Shaping a nanobody against a bacterial WbqC family protein

The site on this bacterial WbqC family protein poses a mixed chemical problem. Aromatic and aliphatic side chains offer surface to bury, but they share the site with arginines, lysines, a glutamate and exposed loop backbone. A binder has to cover the nonpolar parts while giving the polar groups partners in place of the water they lose.

The target sequence is: MKIAIMQPYLFPYIGYFQLINAVDTFVIYDDVQFVNRGWINRNHILVNNEKSMFTFSLKKDSSRLKINERFFSMHFKSDRDAFLKKLSSNYKKSQNFVDVYNLIEEILDAMDHAEDISKLIVRSLQRICDYLKIHTPFVVASELKINPEARGENRIIEINKHLNSTQYINPIGGIELYSSEHFLNHNINLQFLKPRLTKYRQLKDEFTPWLSIIDILMFNSKEEISEMLTEFDLVHGSMIHSI

The starting binder, a nanobody (VHH), is: EVQLVESGGGLVQPGGSLRLSCAASGFTFSDYTMSWVRQAPGKGLEWIGRINSKGRTLYNPSLKSLVTISRDNSKNTLYLQMNSLRAEDTATYYCARIVGPMLFRYETSPDDIDYWGQGTTVTVSS

Computed backbone of the complex, before any changes:
């Protein structure tokens, strides 16, 4: 069995969905500390054809809290309305605007800011997976009964062992975090997913990469995106020294 | 308040070596992945490499044989050793703190950096 383990990201880059599609079970890593200025509650879209950050603000709270202990701010409905207006103003001419706008509106309208951000983001990911016909089941890490003292690399290994997984796929940006030898000692094959940069037509001639899944949805058919979901390389840790 | 202060820049002859330092304060340095990035005059940012909290490094492949990143967590200091310097290595060198561990880029991107140093200038000239 193959698994991936990821913090919940709102409207993430396509690589997140490539990872979901590449595994048999996708694990939501909801019980680790929330990190400001990461990708949990923010990402990029095009505004006036330029890369622009959007953020869904969190209720102010302790920086030590876990992701599943954090909430969107009491201004969530205002943030939602502003975001939807931004999408309409900047993506109205995209080929899939109506379908994608309705999808994003449905997702955000279903968000009750009295629930923690992890639950809300997981539902958004599942809805986008349904749109893309990705059927990978999700598991929530905090609902697993694993050793509470396990941290870092060892916690990743413990989750794999609990799920009887022998193949772990991590995003490429973490390639220095984990030892392939250490994973292999626990009968787990460690690989890293490296997305290929696939250009597609946006509103302007110059392509802007590394945006939220929303941009890809706006400009590409479900069939085109289905092909993009496989446009990555799997890298072993030992291959880092051969590049 | 998070602060990153680079030092050790200056004029060096082609073929020479230089060691840059970055003094970190205002956060638990040992918990963070740190990076070096440079910007040549009139050019975009170029990633040099990064080092995680346990000292494991990852380098830009084009610079791998020329640079070594290290850290001393007891002194809250990040280092960049550069050897066999060329005129094209003339740049401002920045110390950077990396957000989050679950990133889809091999290279350190400006989008993955939450705090920057002021930079230190290296000039490679005969």
């Amino acid at each position: 069995m193959k698994i991936a383990i990821m913090q919940p990201y709102l409207f993430p880059y396509i690589g997140y969905f490539q990872l979901i599609n590449a595994v048999d079970t996708f694990v939501i890593y909801d019980d680790v500390q929330f990190v400001n200025r990461g990708w949990i509650n923010r990402n990029h879209i095009l505004v006036n054809n330029e890369k622009s950050m959007f953020t869904f603000s969190l209720k102010k709270d302790s920086s030590r809290l876990k992701i599943n202990e954090r909430f969107f701010s009491m201004h969530f409905k205002s943030d939602r309305d502003a975001f939807l207006k931004k999408l309409s103003s900047n993506y109205k001419k995209s080929q899939n605007f109506v379908d994608v706008y309705n999808l994003i509106e449905e997702i955000l309208d279903a968000m009750d800011h009295a629930e923690d951000i992890s639950k809300l983001i997981v539902r958004s990911l599942q809805r986008i997976c349904d749109y893309l016909k990705i059927h990978t089941p999700f598991v929530v890490a905090s609902e697993l009964k694993i050793n509470p003292e396990a941290r870092g690399e060892n916690r990743i290994i413990e989750i794999n062992k609990h799920l009887n997984s022998t193949q772990y796929i991590n995003p490429i940006g973490g390639i220095e975090l984990y030892s392939s030898e250490h994973f292999l000692n626990h009968n787990i094959n460690l690989q890293f997913l490296k997305p290929r940069l696939t250009k597609y037509r946006q509103l302007k001639d110059e392509f802007t990469p590394w945006l939220s899944i929303i941009d890809i949805l706006m400009f590409n058919s479900k069939e085109e995106i289905s092909e993009m979901l496989t446009e990555f390389d799997l890298v072993h840790g030992s291959m880092i020294h051969s590049i | 308040e998070v602060q990153l202060v680079e030092s050790g820049g200056g004029l060096v002859q082609p073929g020479g070596s230089l060691r840059l330092s970055c003094a970190a304060s205002g956060f638990t340095f040992s918990d963070y992945t740190m990076s070096w990035v440079r910007q040549a005059p009139g050019k975009g940012l170029e990633w040099i490499g990064r080092i995680n909290s346990k000292g494991r490094t990852l380098y830009n492949p084009s610079l791998k044989s020329l640079v070594t990143i290290s850290r001393d967590n007891s002194k809250n200091t990040l280092y960049l050793q550069m050897n066999s310097l060329r005129a094209e290595d003339t740049a401002t060198y920045y110390c950077a703190r990396i957000v989050g561990p679950m990133l889809f880029r091999y290279e350190t991107s400006p989008d993955d950096i939450d705090y920057w140093g002021q930079g230190t200038t290296v000039t490679v000239s005969s």

Every structure here is a prediction, and every binding outcome is computed from those structures rather than measured. Residues are numbered sequentially along each chain, not by an antibody convention, and CDR1, CDR2 and CDR3 are the nanobody's binding loops. Each variant is built on and compared with the template, meaning the best design so far.

1. If we change arginine 105 to tyrosine in CDR3, what we see is looser predicted binding. Arg105 rests against target Trp210, although it also sits near the like charge of target Lys51. Tyrosine would remove that repulsion, yet the variant cannot be placed on the target with confidence, so its contacts are unknown. The starting design remains the template.

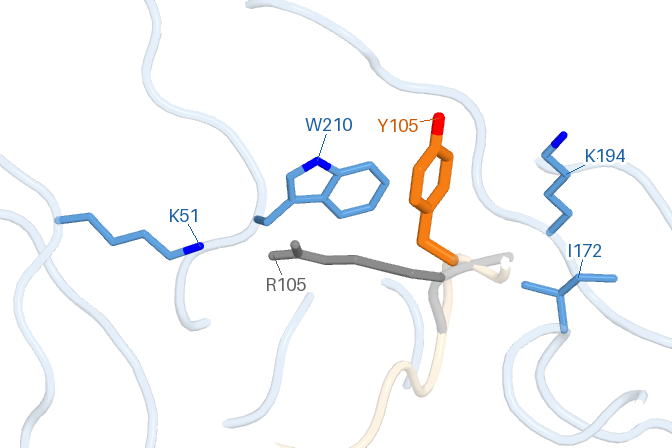
Arginine 105 to tyrosine is shown with target Lys51, Ile172 and Trp210, with the old side chain gray, the new one orange and target residues blue. Here and below, any dashes link polar atoms that lie close in one sampled model; the description keeps to bonds found in a majority of the models.

2. Predicted binding with valine 99 to aspartate and aspartate 112 to isoleucine worsens. In the template's CDR3, Val99 lies against target Arg37 and Gly38, while Asp112 only grazes target Trp39. An acid near arginine and a hydrophobe near tryptophan sound compatible, but no reliable complex emerges. Neither change can be blamed alone, and neither is kept.

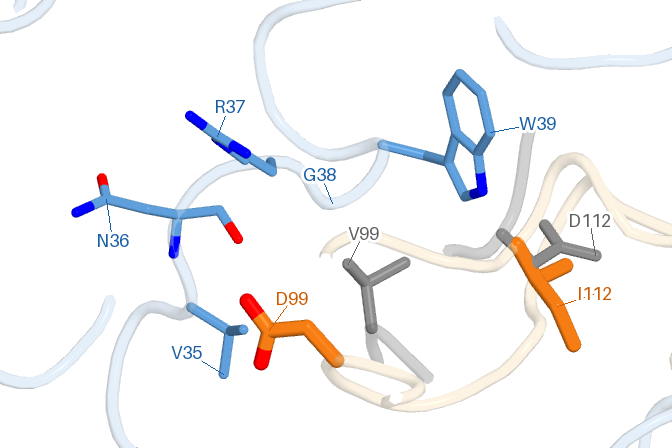
Valine 99 to aspartate and aspartate 112 to isoleucine are laid onto the template's pose, beside target Arg37, Gly38 and Trp39.

3. For arginine 105 to leucine, the model expects binding to fall sharply. Leucine is hydrophobic but lacks the reach and the flat, charged tip that arginine can offer target Trp210. That loss may matter, though the variant has no dependable placement in which to check. The template is unchanged.

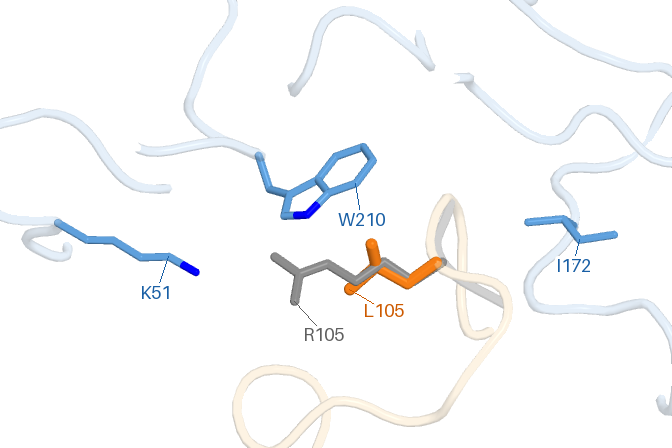
Arginine 105 to leucine is shown with target Lys51, Ile172 and Trp210.

4. The leucine 58 to valine variant's modelled grip on the target is tighter than before. In CDR2, Leu58 touches target Ile175 and Ile240, whereas valine keeps Ile175 and exchanges Ile240 for Glu176. The shorter side chain may fit more comfortably against this target loop. The gain comes despite binder Met102 losing its backbone hydrogen bond to target Tyr9 and its contact with target Tyr29, and binder Asp111 leaving target Trp39. Val58 joins the template.

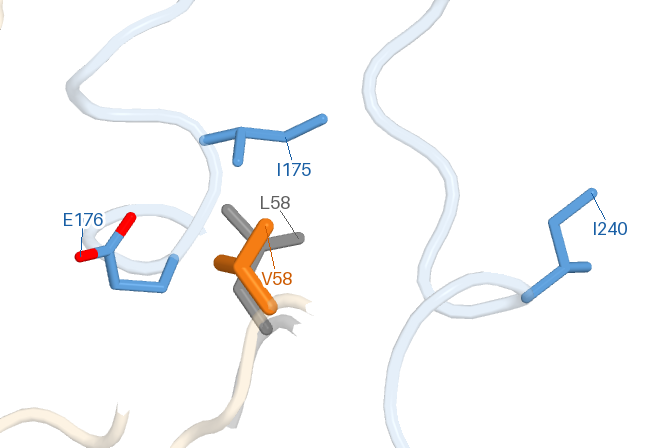
Leucine 58 to valine is shown with target Ile175, Glu176 and Ile240.

5. With proline 101 to leucine and aspartate 112 to methionine, this binder is predicted to grip the target far worse. The backbone of Pro101 hydrogen-bonds to target Trp39, which Asp112 merely brushes. Removing the proline ring may loosen CDR3 around that bond, but the changes come together and the new complex is too uncertain to read. Both are dropped.

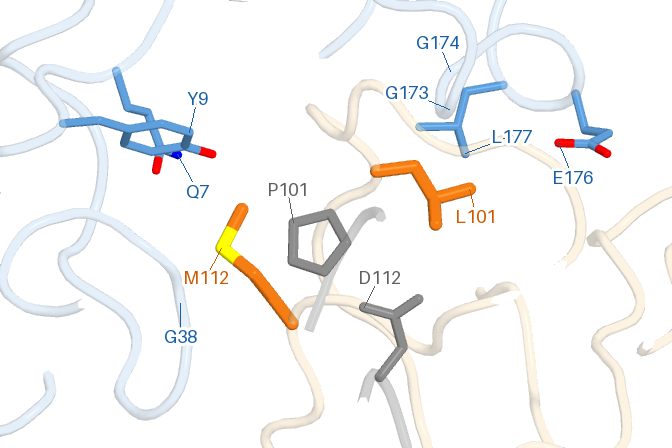
Proline 101 to leucine and aspartate 112 to methionine appear with target Tyr9, Gly38, Gly173 and Glu176.

6. If we change arginine 105 to phenylalanine, we see much looser computed binding. A phenyl ring could in principle stack on target Trp210 where arginine lay, but no convincing bound arrangement results. Aromatic character alone seems a poor substitute, and the template keeps its arginine.

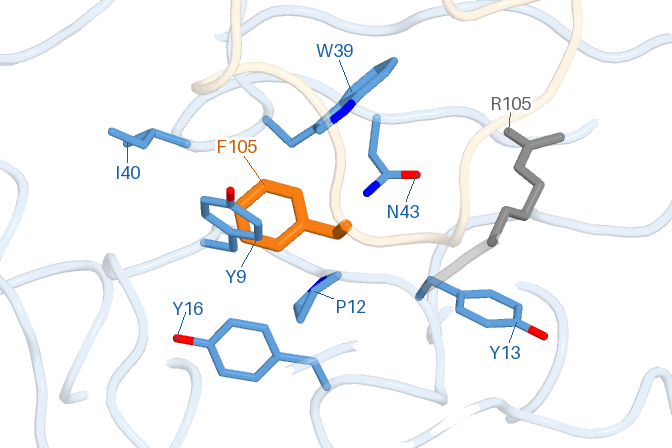
Arginine 105 to phenylalanine is laid onto the template's pose, with target Tyr9, Tyr13, Tyr16 and Trp39.

7. Expected binding with tyrosine 32 to serine and arginine 105 to glycine worsens greatly. Tyr32, in CDR1, leans on target Arg37 and hydrogen-bonds to it. Serine has a hydroxyl but much less reach, and glycine leaves no side chain for target Trp210. The variant's position on the target is uncertain, and the two effects cannot be separated. Neither change is retained.

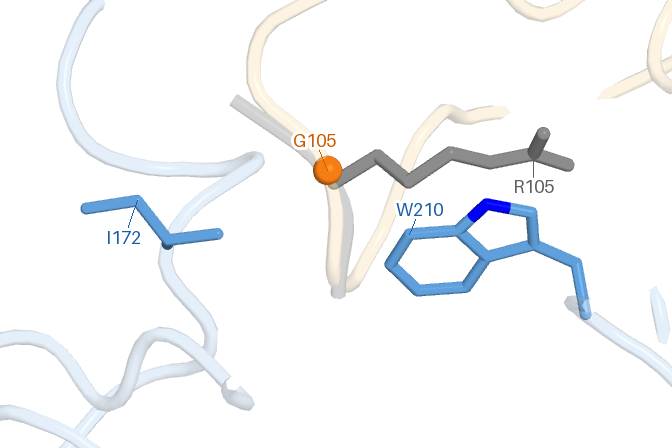
Arginine 105 to glycine is shown with target Ile172 and Trp210.

8. For arginine 105 to glutamate, the model expects binding to fall steeply. Reversing the charge might turn repulsion from target Lys51 into attraction, but no trustworthy complex supports that idea. What arginine supplies, perhaps its contact with target Trp210, apparently outweighs the nearby like charge. The template stands.

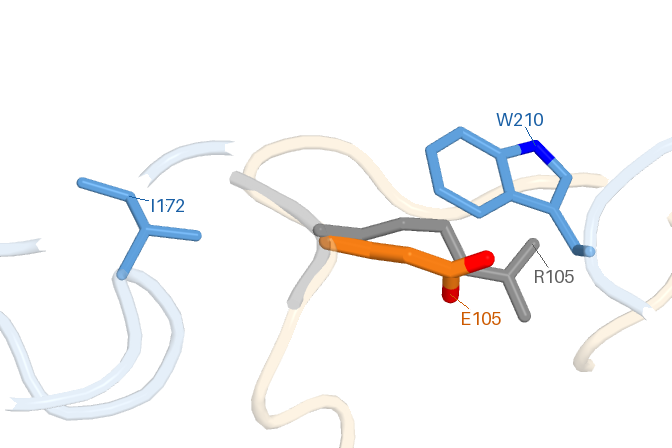
Arginine 105 to glutamate is shown with target Ile172 and Trp210.

9. The tyrosine 59 to leucine variant's predicted grip is about as tight as before. Neither side chain makes a lasting contact with the target from this CDR2 position, which probably explains the indifference, even though the neighbouring binder residue is in the interface. The template keeps Tyr59.

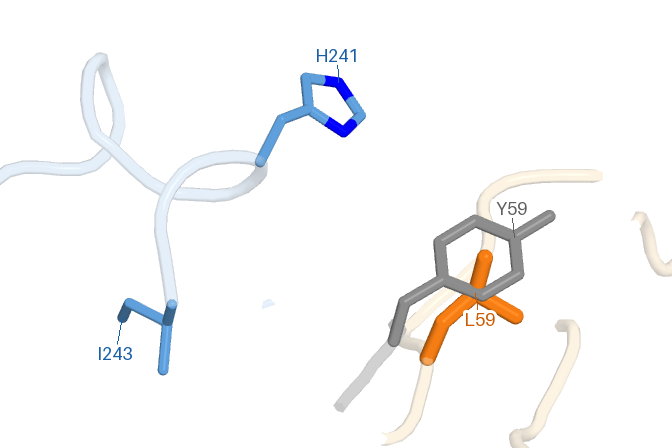
Tyrosine 59 to leucine is shown with target His241 and Ile243.

10. With valine 99 to glutamate and leucine 103 to proline, this binder is modelled to grip the target better. Val99 touches target Arg37, while Glu99 instead meets target Trp39 and Met53, hydrogen-bonds to target His44 and uses its backbone to bond to target Arg42. Pro103 trades leucine's contact with target Tyr9 for Trp39 and preserves the backbone hydrogen bonding with target Ile172 and Gly173. Binder Arg56 also gains contact with target Leu177. Proline may steady CDR3 in a suitable shape, but either change could be responsible. Both enter the template.

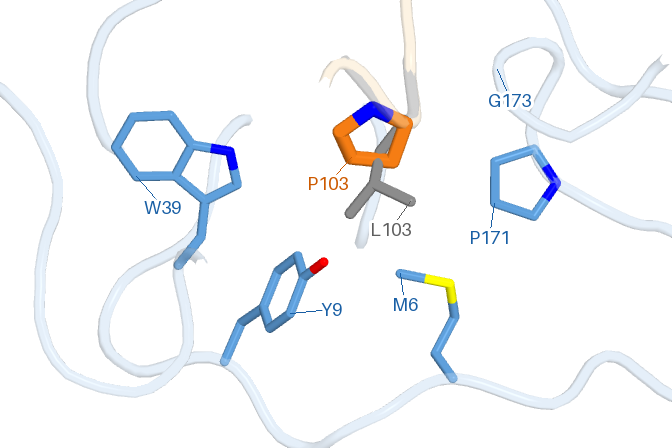
Leucine 103 to proline is shown with target Tyr9, Trp39, Pro171 and Gly173.

11. If we change arginine 56 to valine and arginine 105 to tyrosine, we see far looser predicted binding. Arg56, in CDR2, hydrogen-bonds to the backbone of target Glu176. Valine touches target Glu176 and Leu177, but its side chain cannot make that bond. Tyr105 still meets target Trp210, while binder Tyr106 and Asp111 lose their contacts with target Ile240 and Trp210, respectively. Packing alone may not replace what these arginines provide, though their shares are unclear. Both arginines stay.

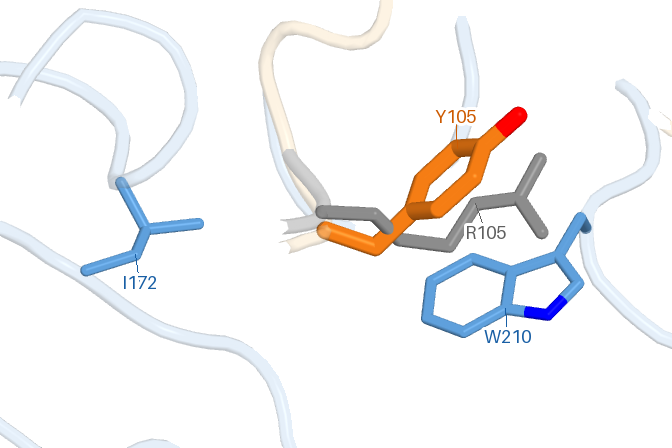
Arginine 105 to tyrosine is shown with target Ile172 and Trp210.

12. Computed binding with glycine 100 to serine roughly holds. Gly100, in CDR3, only skims the target, whereas serine hydrogen-bonds to target Arg42 and the backbone of target Arg37. The binder shifts: its Arg50 gains a salt bridge to target Glu176, its Asn52 touches the same residue, and its Arg56 swaps packing on target Leu177 for a bond to that residue's backbone. Meanwhile binder Glu99 loses its links to target Trp39 and Arg42. Gains and losses appear to cancel, and the template is unchanged.

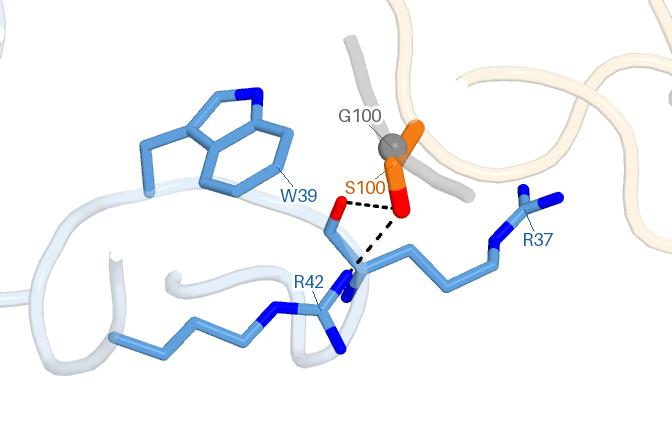
Glycine 100 to serine is shown with target Arg37, Trp39 and Arg42.

13. For methionine 102 to glycine and aspartate 111 to glutamate, both in CDR3, the model expects binding to fall a long way. Met102 only brushes target Gly173 in this template, and glycine likewise brushes target Trp39. Glu111 keeps the backbone hydrogen bond to target Lys51 but loses aspartate's contact with target Trp210. Binder Val58 and Glu99 lose contacts too, although salt bridges form from binder Lys64 to target Glu176 and from Glu99 to target Arg37 and Arg42. These contacts do not readily explain so large a fall, and added flexibility from glycine is only a possibility. Neither change is kept.

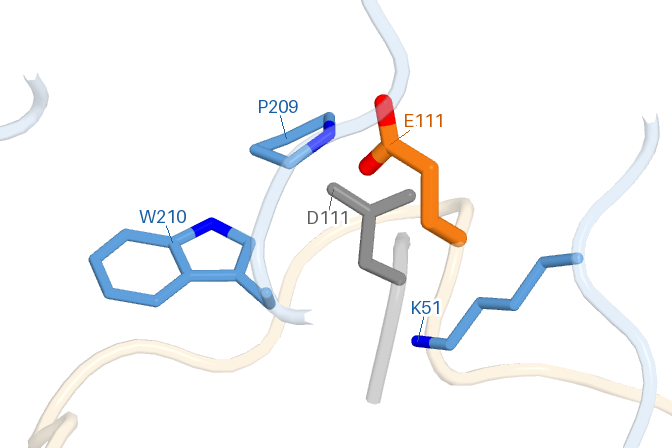
Aspartate 111 to glutamate is shown with target Lys51, Pro209 and Trp210.

14. After changing proline 101 to aspartate and arginine 105 to isoleucine, the predicted grip is far looser than before. Pro101 nestles against target Gly38 and Trp39, with a backbone bond to the latter, and Arg105 lies on target Trp210. The variant has no reliable docking, so disruption at either tryptophan is only an inference. The template carries on as it is.

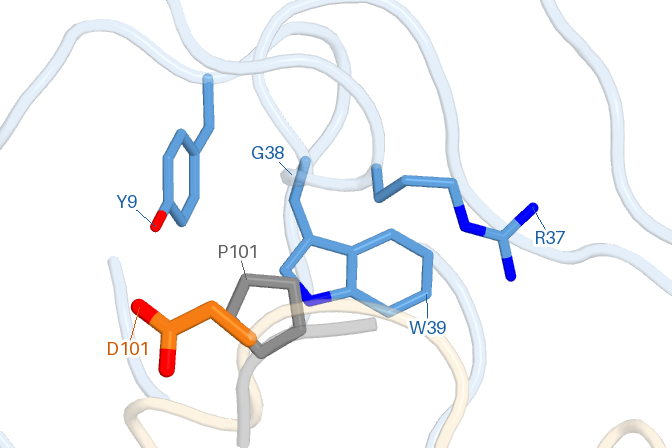
Proline 101 to aspartate is shown with target Tyr9, Arg37, Gly38 and Trp39.

15. With glutamate 99 to lysine and glycine 100 to serine, this binder is expected to grip the target better. Lys99 gives up glutamate's contacts with target Trp39, Arg42, His44 and Met53 to lie against target Arg37, whose backbone hydrogen-bonds to Ser100. CDR2 makes the same exchanges as in variant 12, while binder Tyr32 and Pro101 lose packing on target Arg37 and Gly38, respectively. Since serine alone makes little difference, the comparison points to lysine, at least when serine is present. Its hydrocarbon stem may pack on target Arg37 while its charge stays in water, but the contacts do not settle this. Both changes join the template.

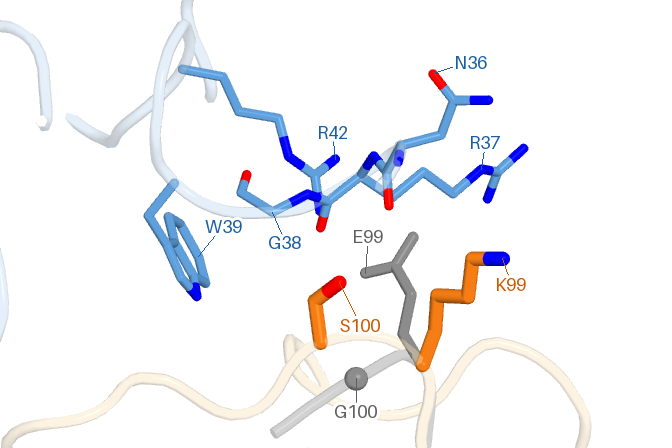
Glutamate 99 to lysine and glycine 100 to serine appear with target Arg37, Trp39 and Arg42, the old binder laid onto the new pose.

16. If we change arginine 105 to tyrosine in this template, we see much looser modelled binding. Tyrosine keeps the contact with target Trp210 and removes the like charge near target Lys51. Elsewhere, binder Arg56 loses its bond to the backbone of target Leu177, and binder Met102 and Phe104 part from target Trp210 and Leu19, respectively. This suggests that Arg105 helps seat the wider interface. The change is not kept.

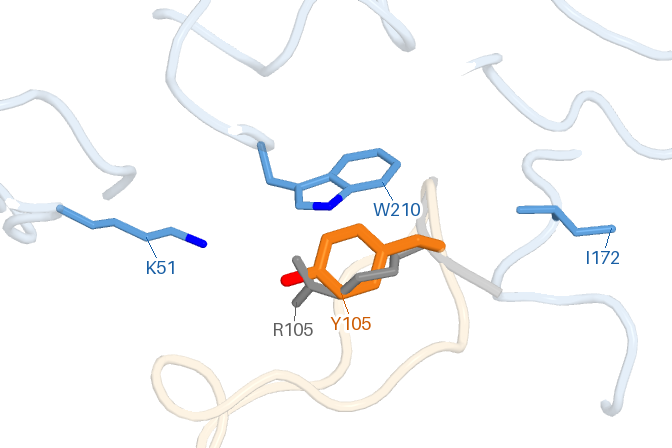
Arginine 105 to tyrosine is shown with target Lys51, Ile172 and Trp210.

The best design overall is variant 15, which differs from the start at Val58, Lys99, Ser100 and Pro103. It is predicted to bind far better than the starting design, and its interface is modelled with confidence.

Its sequence is: EVQLVESGGGLVQPGGSLRLSCAASGFTFSDYTMSWVRQAPGKGLEWIGRINSKGRTVYNPSLKSLVTISRDNSKNTLYLQMNSLRAEDTATYYCARIKSPMPFRYETSPDDIDYWGQGTTVTVSS

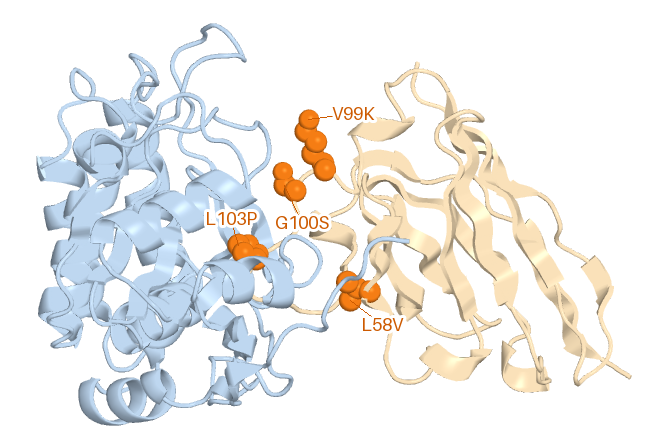
The whole final complex is shown with the target pale blue, the binder pale orange and the side chains that differ from the start as orange spheres.

For this target, the predictions favor a CDR3 with a nonpolar centre. Binder Phe104 sits among target Met6, Tyr13, Gly15, Tyr16, Leu19, Pro171, Leu193 and Pro195, and binder Tyr106 covers target Ile172, although neither position is varied here. Binder Met102 and Pro103 pack against target aromatics including Trp39, while the backbones of Pro101 and Pro103 bond to target Trp39 and Gly173, respectively.

Around that centre, they favor arginine at 105 against target Trp210, and lysine at 99 with serine at 100 beside target Arg37. Binder Asp111 supplies an acid for target Lys51. In CDR2, the preferred design has a compact valine at 58, with the hydrogen-bond donors Arg50, Asn52 and Arg56 engaging the target loop around Glu176.

The predictions argue most clearly against replacing Arg105, whether with an aromatic, aliphatic or acidic residue. Replacing binder Tyr32, Arg56, Pro101, Met102, Asp111 or Asp112 also calls for caution, though that evidence comes only from paired changes. Avoid choosing by charge alone, since the predictions favor a well-seated binder even when it leaves a like charge nearby.